# Mutating a nanobody against ferrous iron transport protein A

The target is ferrous iron transport protein A from Cyanophyceae.

Target sequence: MKITTSIDELSLGSVGIVAGYSLIYGGYIGKLISKGLIPGTFFVLLNSDLVRGTVQIMLKEKIIILSKPEVNALCIDAATEDNQ

Starting nanobody: QVQLQESGGGLVQAGGSLRLSCAASGRTDNIFAMGWYRQAPGKEREFVATILRSGSAGYADSVKGRFTISRDNAKNTVYLQMNSLKPEDTAVYYCAAIRVYYDSDTGEPTGPTRYWGQGTQVTVSS

Here is the predicted structure of the unmutated complex.
Amino acid sequence: MKITTSIDELSLGSVGIVAGYSLIYGGYIGKLISKGLIPGTFFVLLNSDLVRGTVQIMLKEKIIILSKPEVNALCIDAATEDNQ
Amino acid sequence: QVQLQESGGGLVQAGGSLRLSCAASGRTDNIFAMGWYRQAPGKEREFVATILRSGSAGYADSVKGRFTISRDNAKNTVYLQMNSLKPEDTAVYYCAAIRVYYDSDTGEPTGPTRYWGQGTQVTVSS
């Protein structure tokens, strides 16, 4: 894995790849899977609500909102910059 | 490598409209998303809008309902229609493209990699 981090550490507009899940929040893994957030899935971070701890992301065909526990359950690899 | 060329910026009165264009050239295969960011003087670059190859679009809350992103896949070009412009929309607008690729042999994702354009100035006078 390159850099595994939490989705709430990404900047808006960034692309992340689902790397896996946090076992501490294992009760939310099924919800993440049902929303299409499986390892290897790309998504775009559209918005973050720091007060509520929620995020809005875009997958291939839909925009979804993740609750704070879902955010905490999700491990991601961050996009790299290429300034060509 | 991906080259991005923005156009369409300029000076406009508040309440007015502008349409930005961004044409991608070079290695345009596997572009997952194209989008727009903006940077006002003394501020960090902020996300504005993005559109996937599928046509699905997402927006920052500050522009939702006023800006529309669209894509012409045949031209590898994205557009940002900006309506009801406010002085707060004044910024340099940058096009960005994100390439991704799944390795056909292993199935492992490669990338993503973000590419930037040179920017186009949008100035909204009150």

Nothing here is measured in a lab: every structure and every change in binding is a model's prediction.

## T50W+L52I+P109Y+T113Q

Q: In the starting nanobody, our first baseline, T50 grazes target V44, L46 and M58, while L52 rests on target M58 and K60. In CDR3, P109 meets target I17 and F42, and T113 meets target D82. If T50W+L52I+P109Y+T113Q were built, would it beat the baseline?

A: Probably not; it is predicted to fall far short, with no reliable bound structure. The larger rings may crowd the interface, but no single mutation can be blamed.

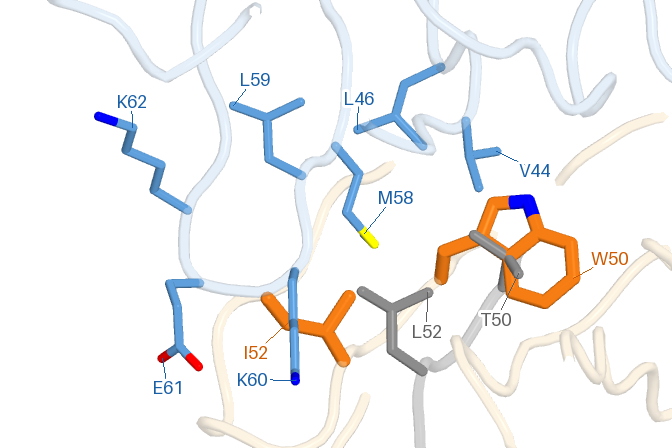
L52I and T50W near target V44, L46, M58 and K60, with old side chains gray, new ones orange and target residues blue. In every panel, a dashed line is a polar contact in that particular model; a bond that most other predictions lack is treated as absent in the text.

## S54K+S56T+A57F+V100W

Q: In CDR2, S54 and S56 hydrogen-bond to the target's K60 backbone, and A57 skims target M58 and I63. V100 in CDR3 lies against target F42. Does S54K+S56T+A57F+V100W improve affinity?

A: No, predicted affinity is poorer. T56 reaches target M58 and W100 stays on target F42, but the serines' hydrogen bonds vanish, as does binder Y102's hold on target G40 and F42. Those losses plausibly outweigh the new packing.

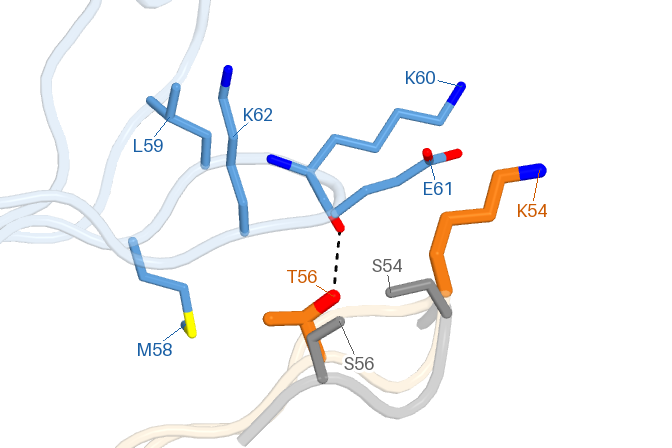
S56T and S54K beside target M58 through K62.

## A57V

Q: Binder A57 lies at the edge of the interface, just brushing target M58 and I63. How does A57V stack up against the baseline?

A: Behind it, in the prediction. Valine makes the same marginal contact, so the contacts don't explain the drop.

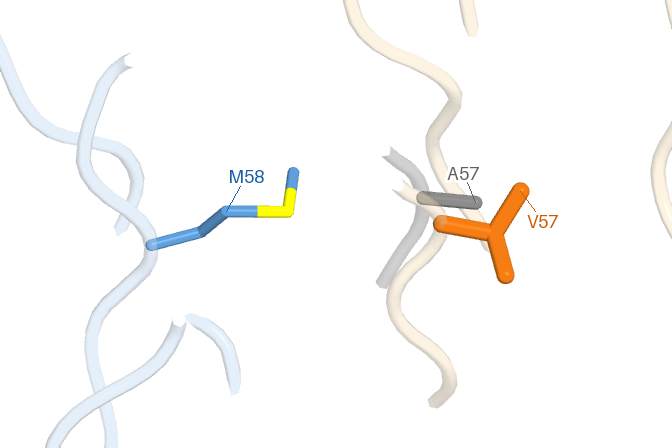
A57V next to target M58.

## F32L+P112A

Q: F32 in CDR1 covers target V15 and F42. P112 in CDR3 sits among target V15, I17, F42 and A79 and pairs backbones with target T80. Would F32L+P112A outbind the baseline?

A: Probably not; it is expected to fall short. L32 keeps only target F42, and A112 only target V15. The nanobody shifts, taking its F47 off target L12 and G13. The smaller side chains may underfill this hydrophobic patch in the present design.

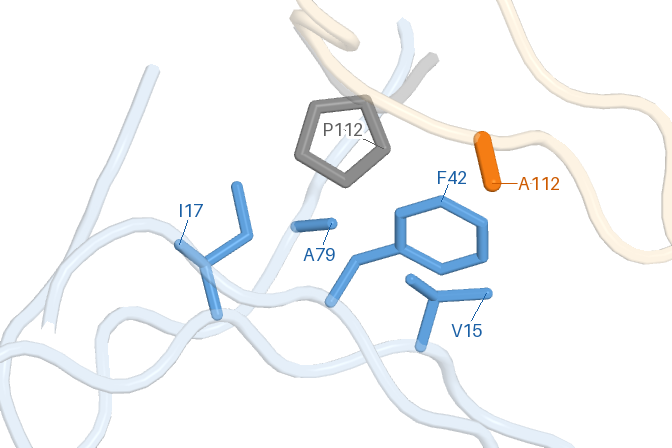
P112A among target V15, I17, F42 and A79.

## P112L

Q: Binder P112 occupies that same hydrophobic patch, formed by target V15, I17, F42 and A79. Does P112L give better affinity than the baseline has?

A: Yes, predicted affinity improves, and this mutant becomes the baseline. Leucine keeps proline's contacts, reaches target G16 and adds hydrogen bonding to target T80. Fuller coverage probably helps, even though binder Y102 lets go of target G40 and F42.

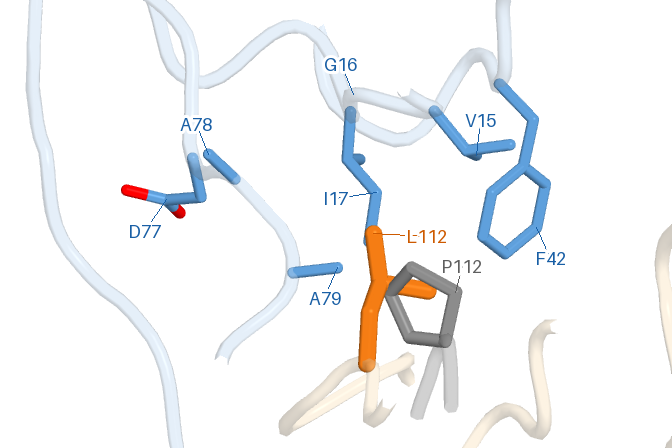
P112L with target V15, G16, I17, F42 and A79.

## S56I

Q: Binder S56 hydrogen-bonds to the backbone of target K60. Where does S56I stand against the baseline?

A: Behind it on predicted binding. Isoleucine leans on target M58 and E61, but it has no hydroxyl to keep the hydrogen bond, and binder P109 loses target I17. In this version of the loop, the trade seems not to pay.

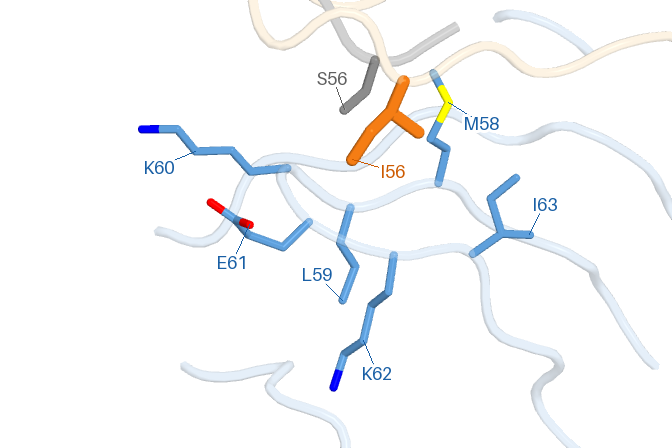
S56I alongside target M58, K60, E61 and I63.

## L52D+Y115D

Q: Binder L52 rests on target M58, and Y115 in CDR3 on target D82. If L52D+Y115D were made, would it beat the baseline?

A: Probably not; it is predicted to be far worse, and the model finds no convincing placement. Either aspartate could be responsible: one puts a charge against a hydrophobic methionine, and the other faces a like charge.

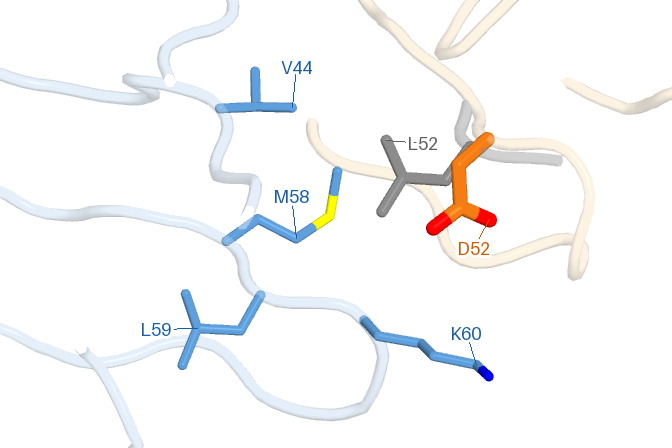
L52D, laid onto the earlier design's pose, near target V44, M58, L59 and K60.

## F32L+R53S

Q: Binder F32 contacts target V15 and F42, while R53 in CDR2 has no lasting partner on the target. Does F32L+R53S raise affinity?

A: Yes, computed affinity is better, and both mutations join the baseline. L32 retains only target F42, and S53 remains unengaged. The contacts don't account for the gain, and neither mutation can take the credit alone.

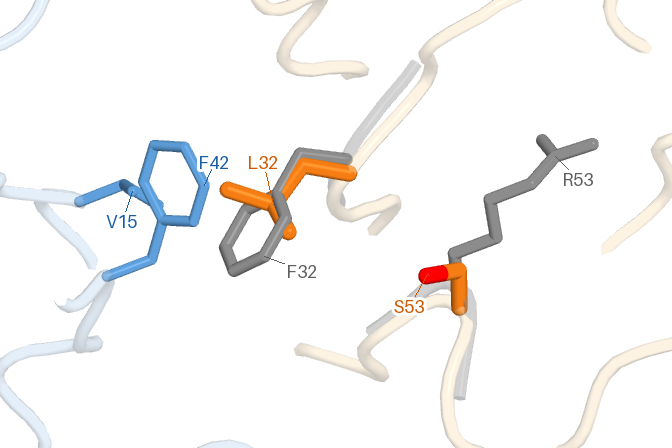
F32L and R53S with target V15 and F42.

## L52M+Y59N

Q: In CDR2, L52 lies against target M58 and Y59 grazes target L46. How does L52M+Y59N compare on binding?

A: Roughly level in the prediction, so the baseline stays. M52 spreads over target V44, M58, L59 and K60, and N59 gains a backbone hydrogen bond with target N47. Binder S56 moves its bond from target K60 to L59. A busier interface is not automatically a better one.

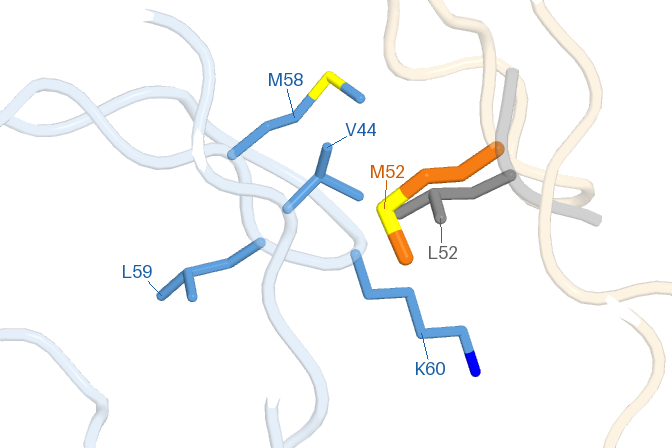
L52M against target V44, M58, L59 and K60.

## L52N+S56I+L112A+T113K

Q: Binder L52 touches target M58, and S56 bonds to the target's K60 backbone. L112 fills the patch around target V15 and pairs with target T80, while T113 skims target T80 and D82. Would L52N+S56I+L112A+T113K outbind the baseline?

A: Most likely, yes: predicted binding improves, and all four mutations carry forward. N52 keeps target M58 and hydrogen-bonds to the target backbone at L59 and K60. I56 covers target M58, E61 and I63. A112 now pairs backbones with target A79 and E81, while K113 makes little contact.

S56I hurt on its own, so perhaps asparagine supplies the backbone bonding that isoleucine gives up. The altered CDR3 pairing could matter just as much.

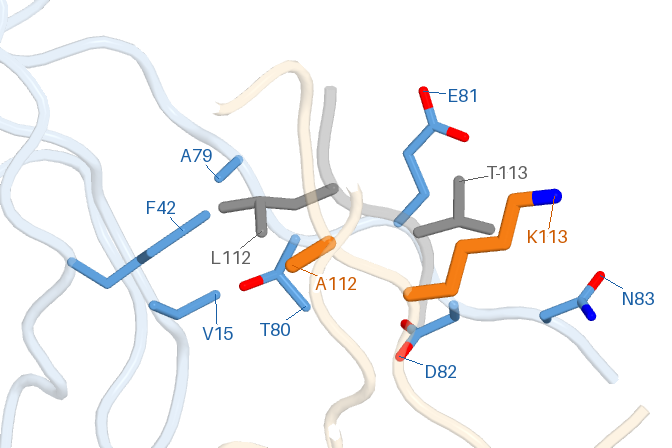
L112A and T113K near target V15, F42 and A79 through N83.

## I56S+Y101F

Q: Binder I56 lies across target M58, E61 and I63, and Y101 in CDR3 just brushes target F42. Does I56S+Y101F improve affinity?

A: No, predicted affinity is about equal, and the baseline holds. S56 keeps only target I63, while binder N52 settles against target K60 and binder L32 moves from target V15 and F42 to V44 and K60. The gains and losses may cancel.

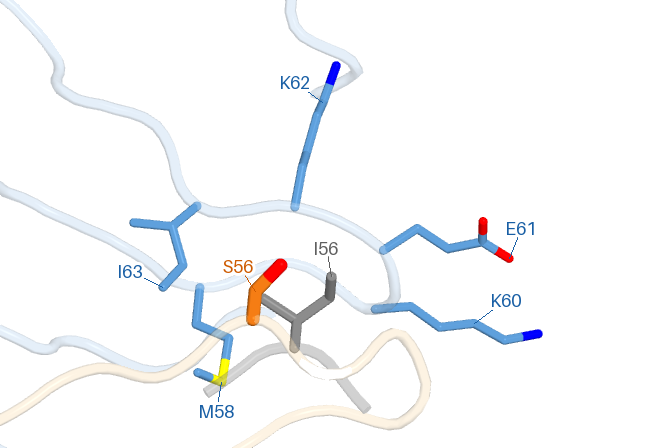
I56S beside target M58, E61 and I63.

## I56T+R114G

Q: Binder I56 covers target M58, E61 and I63. R114 in CDR3 rests on target T80, pairs backbones with target E81 and N83, and forms a salt bridge with target D82. How does I56T+R114G measure up?

A: Far behind in predicted binding, with no dependable complex. Since the previous mutant tolerates a small polar residue at 56, R114G is the likelier cause. Glycine removes the charge and may loosen the paired backbone.

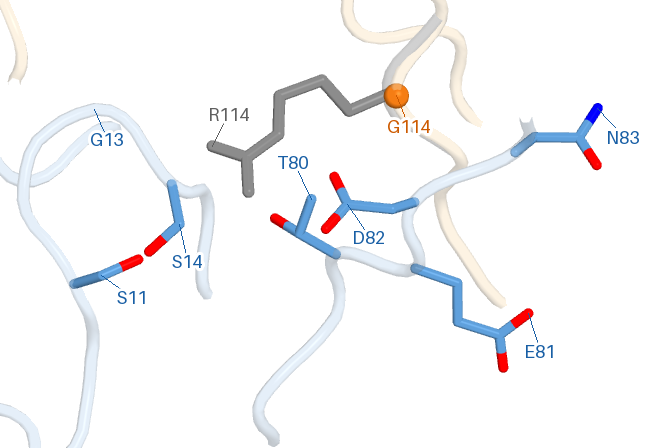
R114G, laid onto the earlier design's pose, near target S14 and T80 through N83.

## T110E+K113N

Q: In CDR3, T110 has no stable target contact, and K113 only skims target E81 and N83. If T110E+K113N were built, would it beat the baseline?

A: Most likely, yes; it is predicted to bind better and becomes the baseline. E110 lies against target K2, and N113 touches and hydrogen-bonds to target N83. Binder P109 also gains a backbone hydrogen bond with target K2. Giving idle positions compatible polar partners probably helps, though their separate shares are unknown.

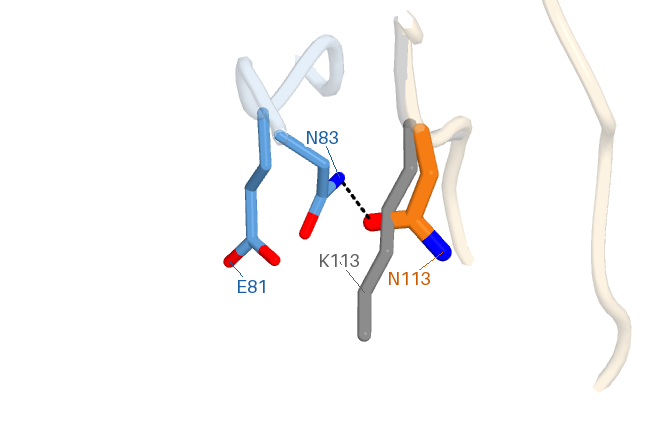
K113N with target E81 and N83.

## S54F+R114L

Q: Binder S54 bonds to the target's K60 backbone, and R114 runs along target T80 to N83, pairing its charge with target D82. Does S54F+R114L give better affinity?

A: No, predicted affinity is far poorer, and the bound arrangement is uncertain. Phenylalanine cannot make serine's hydrogen bond, nor leucine the salt bridge, so both losses may contribute.

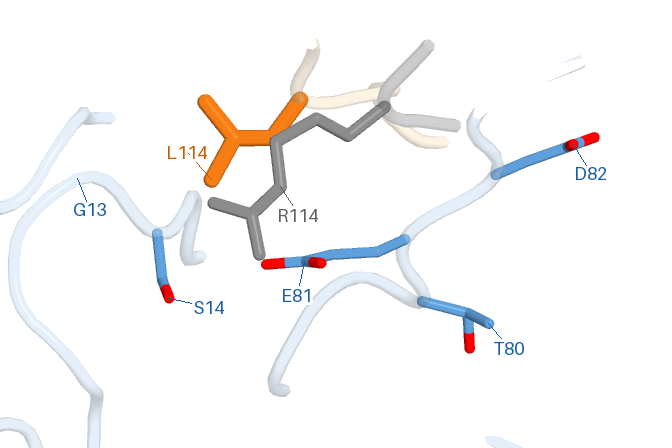
R114L near target G13, S14, T80, E81 and D82.

## N52D+S54M+R114L+Y115I

Q: Binder N52 and S54 hold the target backbone around K60, R114 forms the salt bridge with target D82, and Y115 rests on target N83. How does N52D+S54M+R114L+Y115I fare against the baseline?

A: It is predicted to trail far behind, with no trustworthy placement. The mutations alter polar anchors in both CDR2 and CDR3, which probably leaves too little to orient the nanobody.

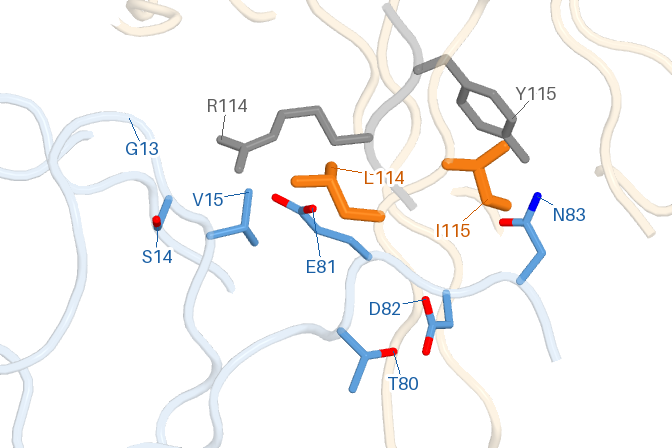
R114L and Y115I beside target G13 to V15 and T80 to N83.

## L32F+N52L+I56S+A112P

Q: Binder L32 contacts target V15 and F42, N52 bonds to target L59 and K60, and I56 covers target M58, E61 and I63. A112 pairs with target A79 and E81. Would L32F+N52L+I56S+A112P, which restores the starting residues, outbind the baseline?

A: Probably not; it is expected to fall far short. F32, L52 and S56 resume their original contacts, and P112 pairs with target T80 again. Position 52's hydrogen bonds disappear, as does binder N113's bond to target N83. This suggests that the accumulated mutations depend on one another.

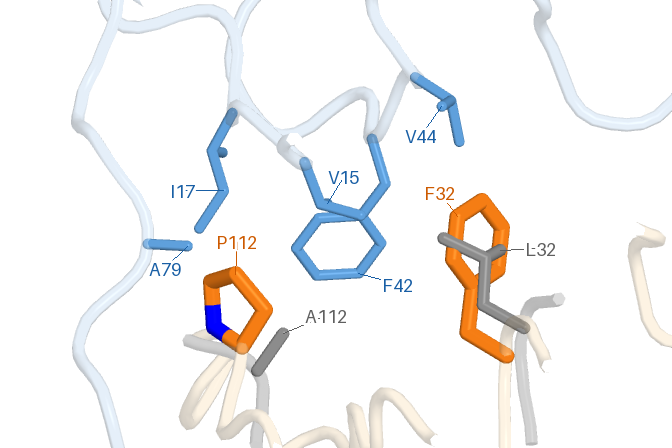
A112P and L32F with target V15, I17, F42, V44 and A79.

## I56W+V100F+G111S+Y115N

Q: Binder I56 meets target M58, E61 and I63. In CDR3, V100 touches target F42, G111 grazes target I17, F42 and A79, and Y115 rests on target N83. Does I56W+V100F+G111S+Y115N raise affinity?

A: No, modelled affinity is far poorer. W56 leaves target M58 and bonds to the target's E61 backbone, F100 extends to target K60, and S111 and N115 hardly engage. Binder S54 loses its hydrogen bond, while binder L32 and I98 lose target V15. The bulky rings may displace useful neighbors.

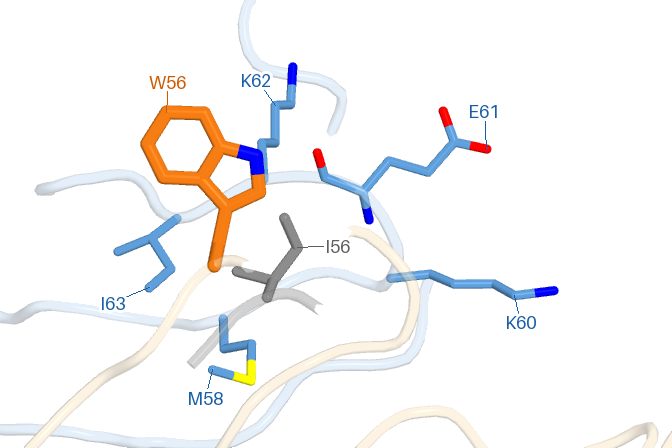
I56W near target M58 and K60 through I63.

## E110D+R114L

Q: Binder E110 lies against target K2, and R114 holds target T80 to N83 through packing, backbone pairing and its salt bridge. How does E110D+R114L stack up?

A: Behind the baseline, by prediction. D110 forms a salt bridge with target K2, but L114 merely grazes target T80, having lost both the backbone pairing and the bridge to target D82. The new charge pair apparently cannot make up for that.

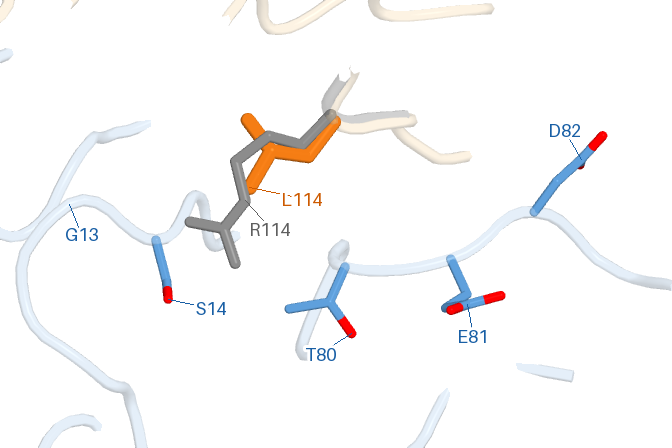
R114L alongside target G13, S14 and T80 through D82.

## The final design

The best design is the baseline reached with T110E+K113N. It differs from the start by F32L+L52N+R53S+S56I+T110E+P112A+T113N and is predicted to bind far better, with a confidently modelled interface.

Final sequence: QVQLQESGGGLVQAGGSLRLSCAASGRTDNILAMGWYRQAPGKEREFVATINSSGIAGYADSVKGRFTISRDNAKNTVYLQMNSLKPEDTAVYYCAAIRVYYDSDTGEPEGANRYWGQGTQVTVSS

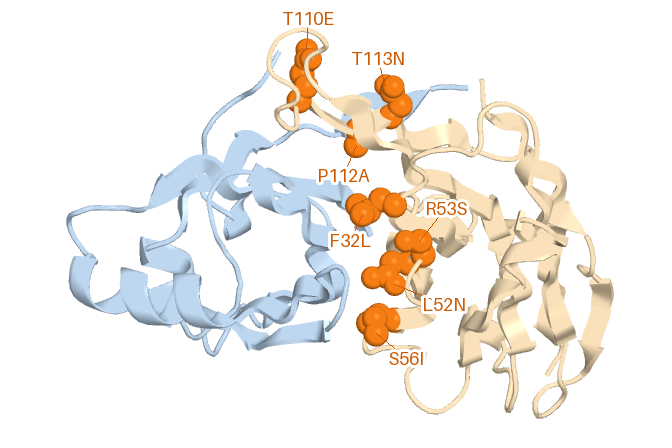
The whole final complex, with the target pale blue, the binder pale orange and side chains that differ from the start as orange spheres.

## What this target wants from a binder

The predictions favor a CDR3 that pairs backbones with target A79 to N83. Binder A112 and R114 supply that pairing, and arginine adds a salt bridge to target D82. Every mutant that replaces R114 does worse, although each carries other mutations too. Nearby, polar E110 and N113 are favored together, facing target K2 and N83.

The target's V15, I17 and F42 patch suits hydrophobic side chains, here binder L32, I98, V100, Y102 and P109. Framework Y37 and F47 cover the surface around target G13. The best size at binder 112 seems to depend on context: leucine beats proline, while alanine appears in both a losing and a winning combination.

In CDR2, the predictions favor compact, neutral hydrogen-bonding residues at 52 and 54, facing the target's L59 and K60 backbone. Isoleucine at 56 fits alongside N52, though it hurts in an earlier baseline and serine may serve about as well.

The predictions disfavor valine at binder 57, and combinations that put aspartate at 52, replace S54 or R114, or add large aromatic rings at 50, 56 or 100.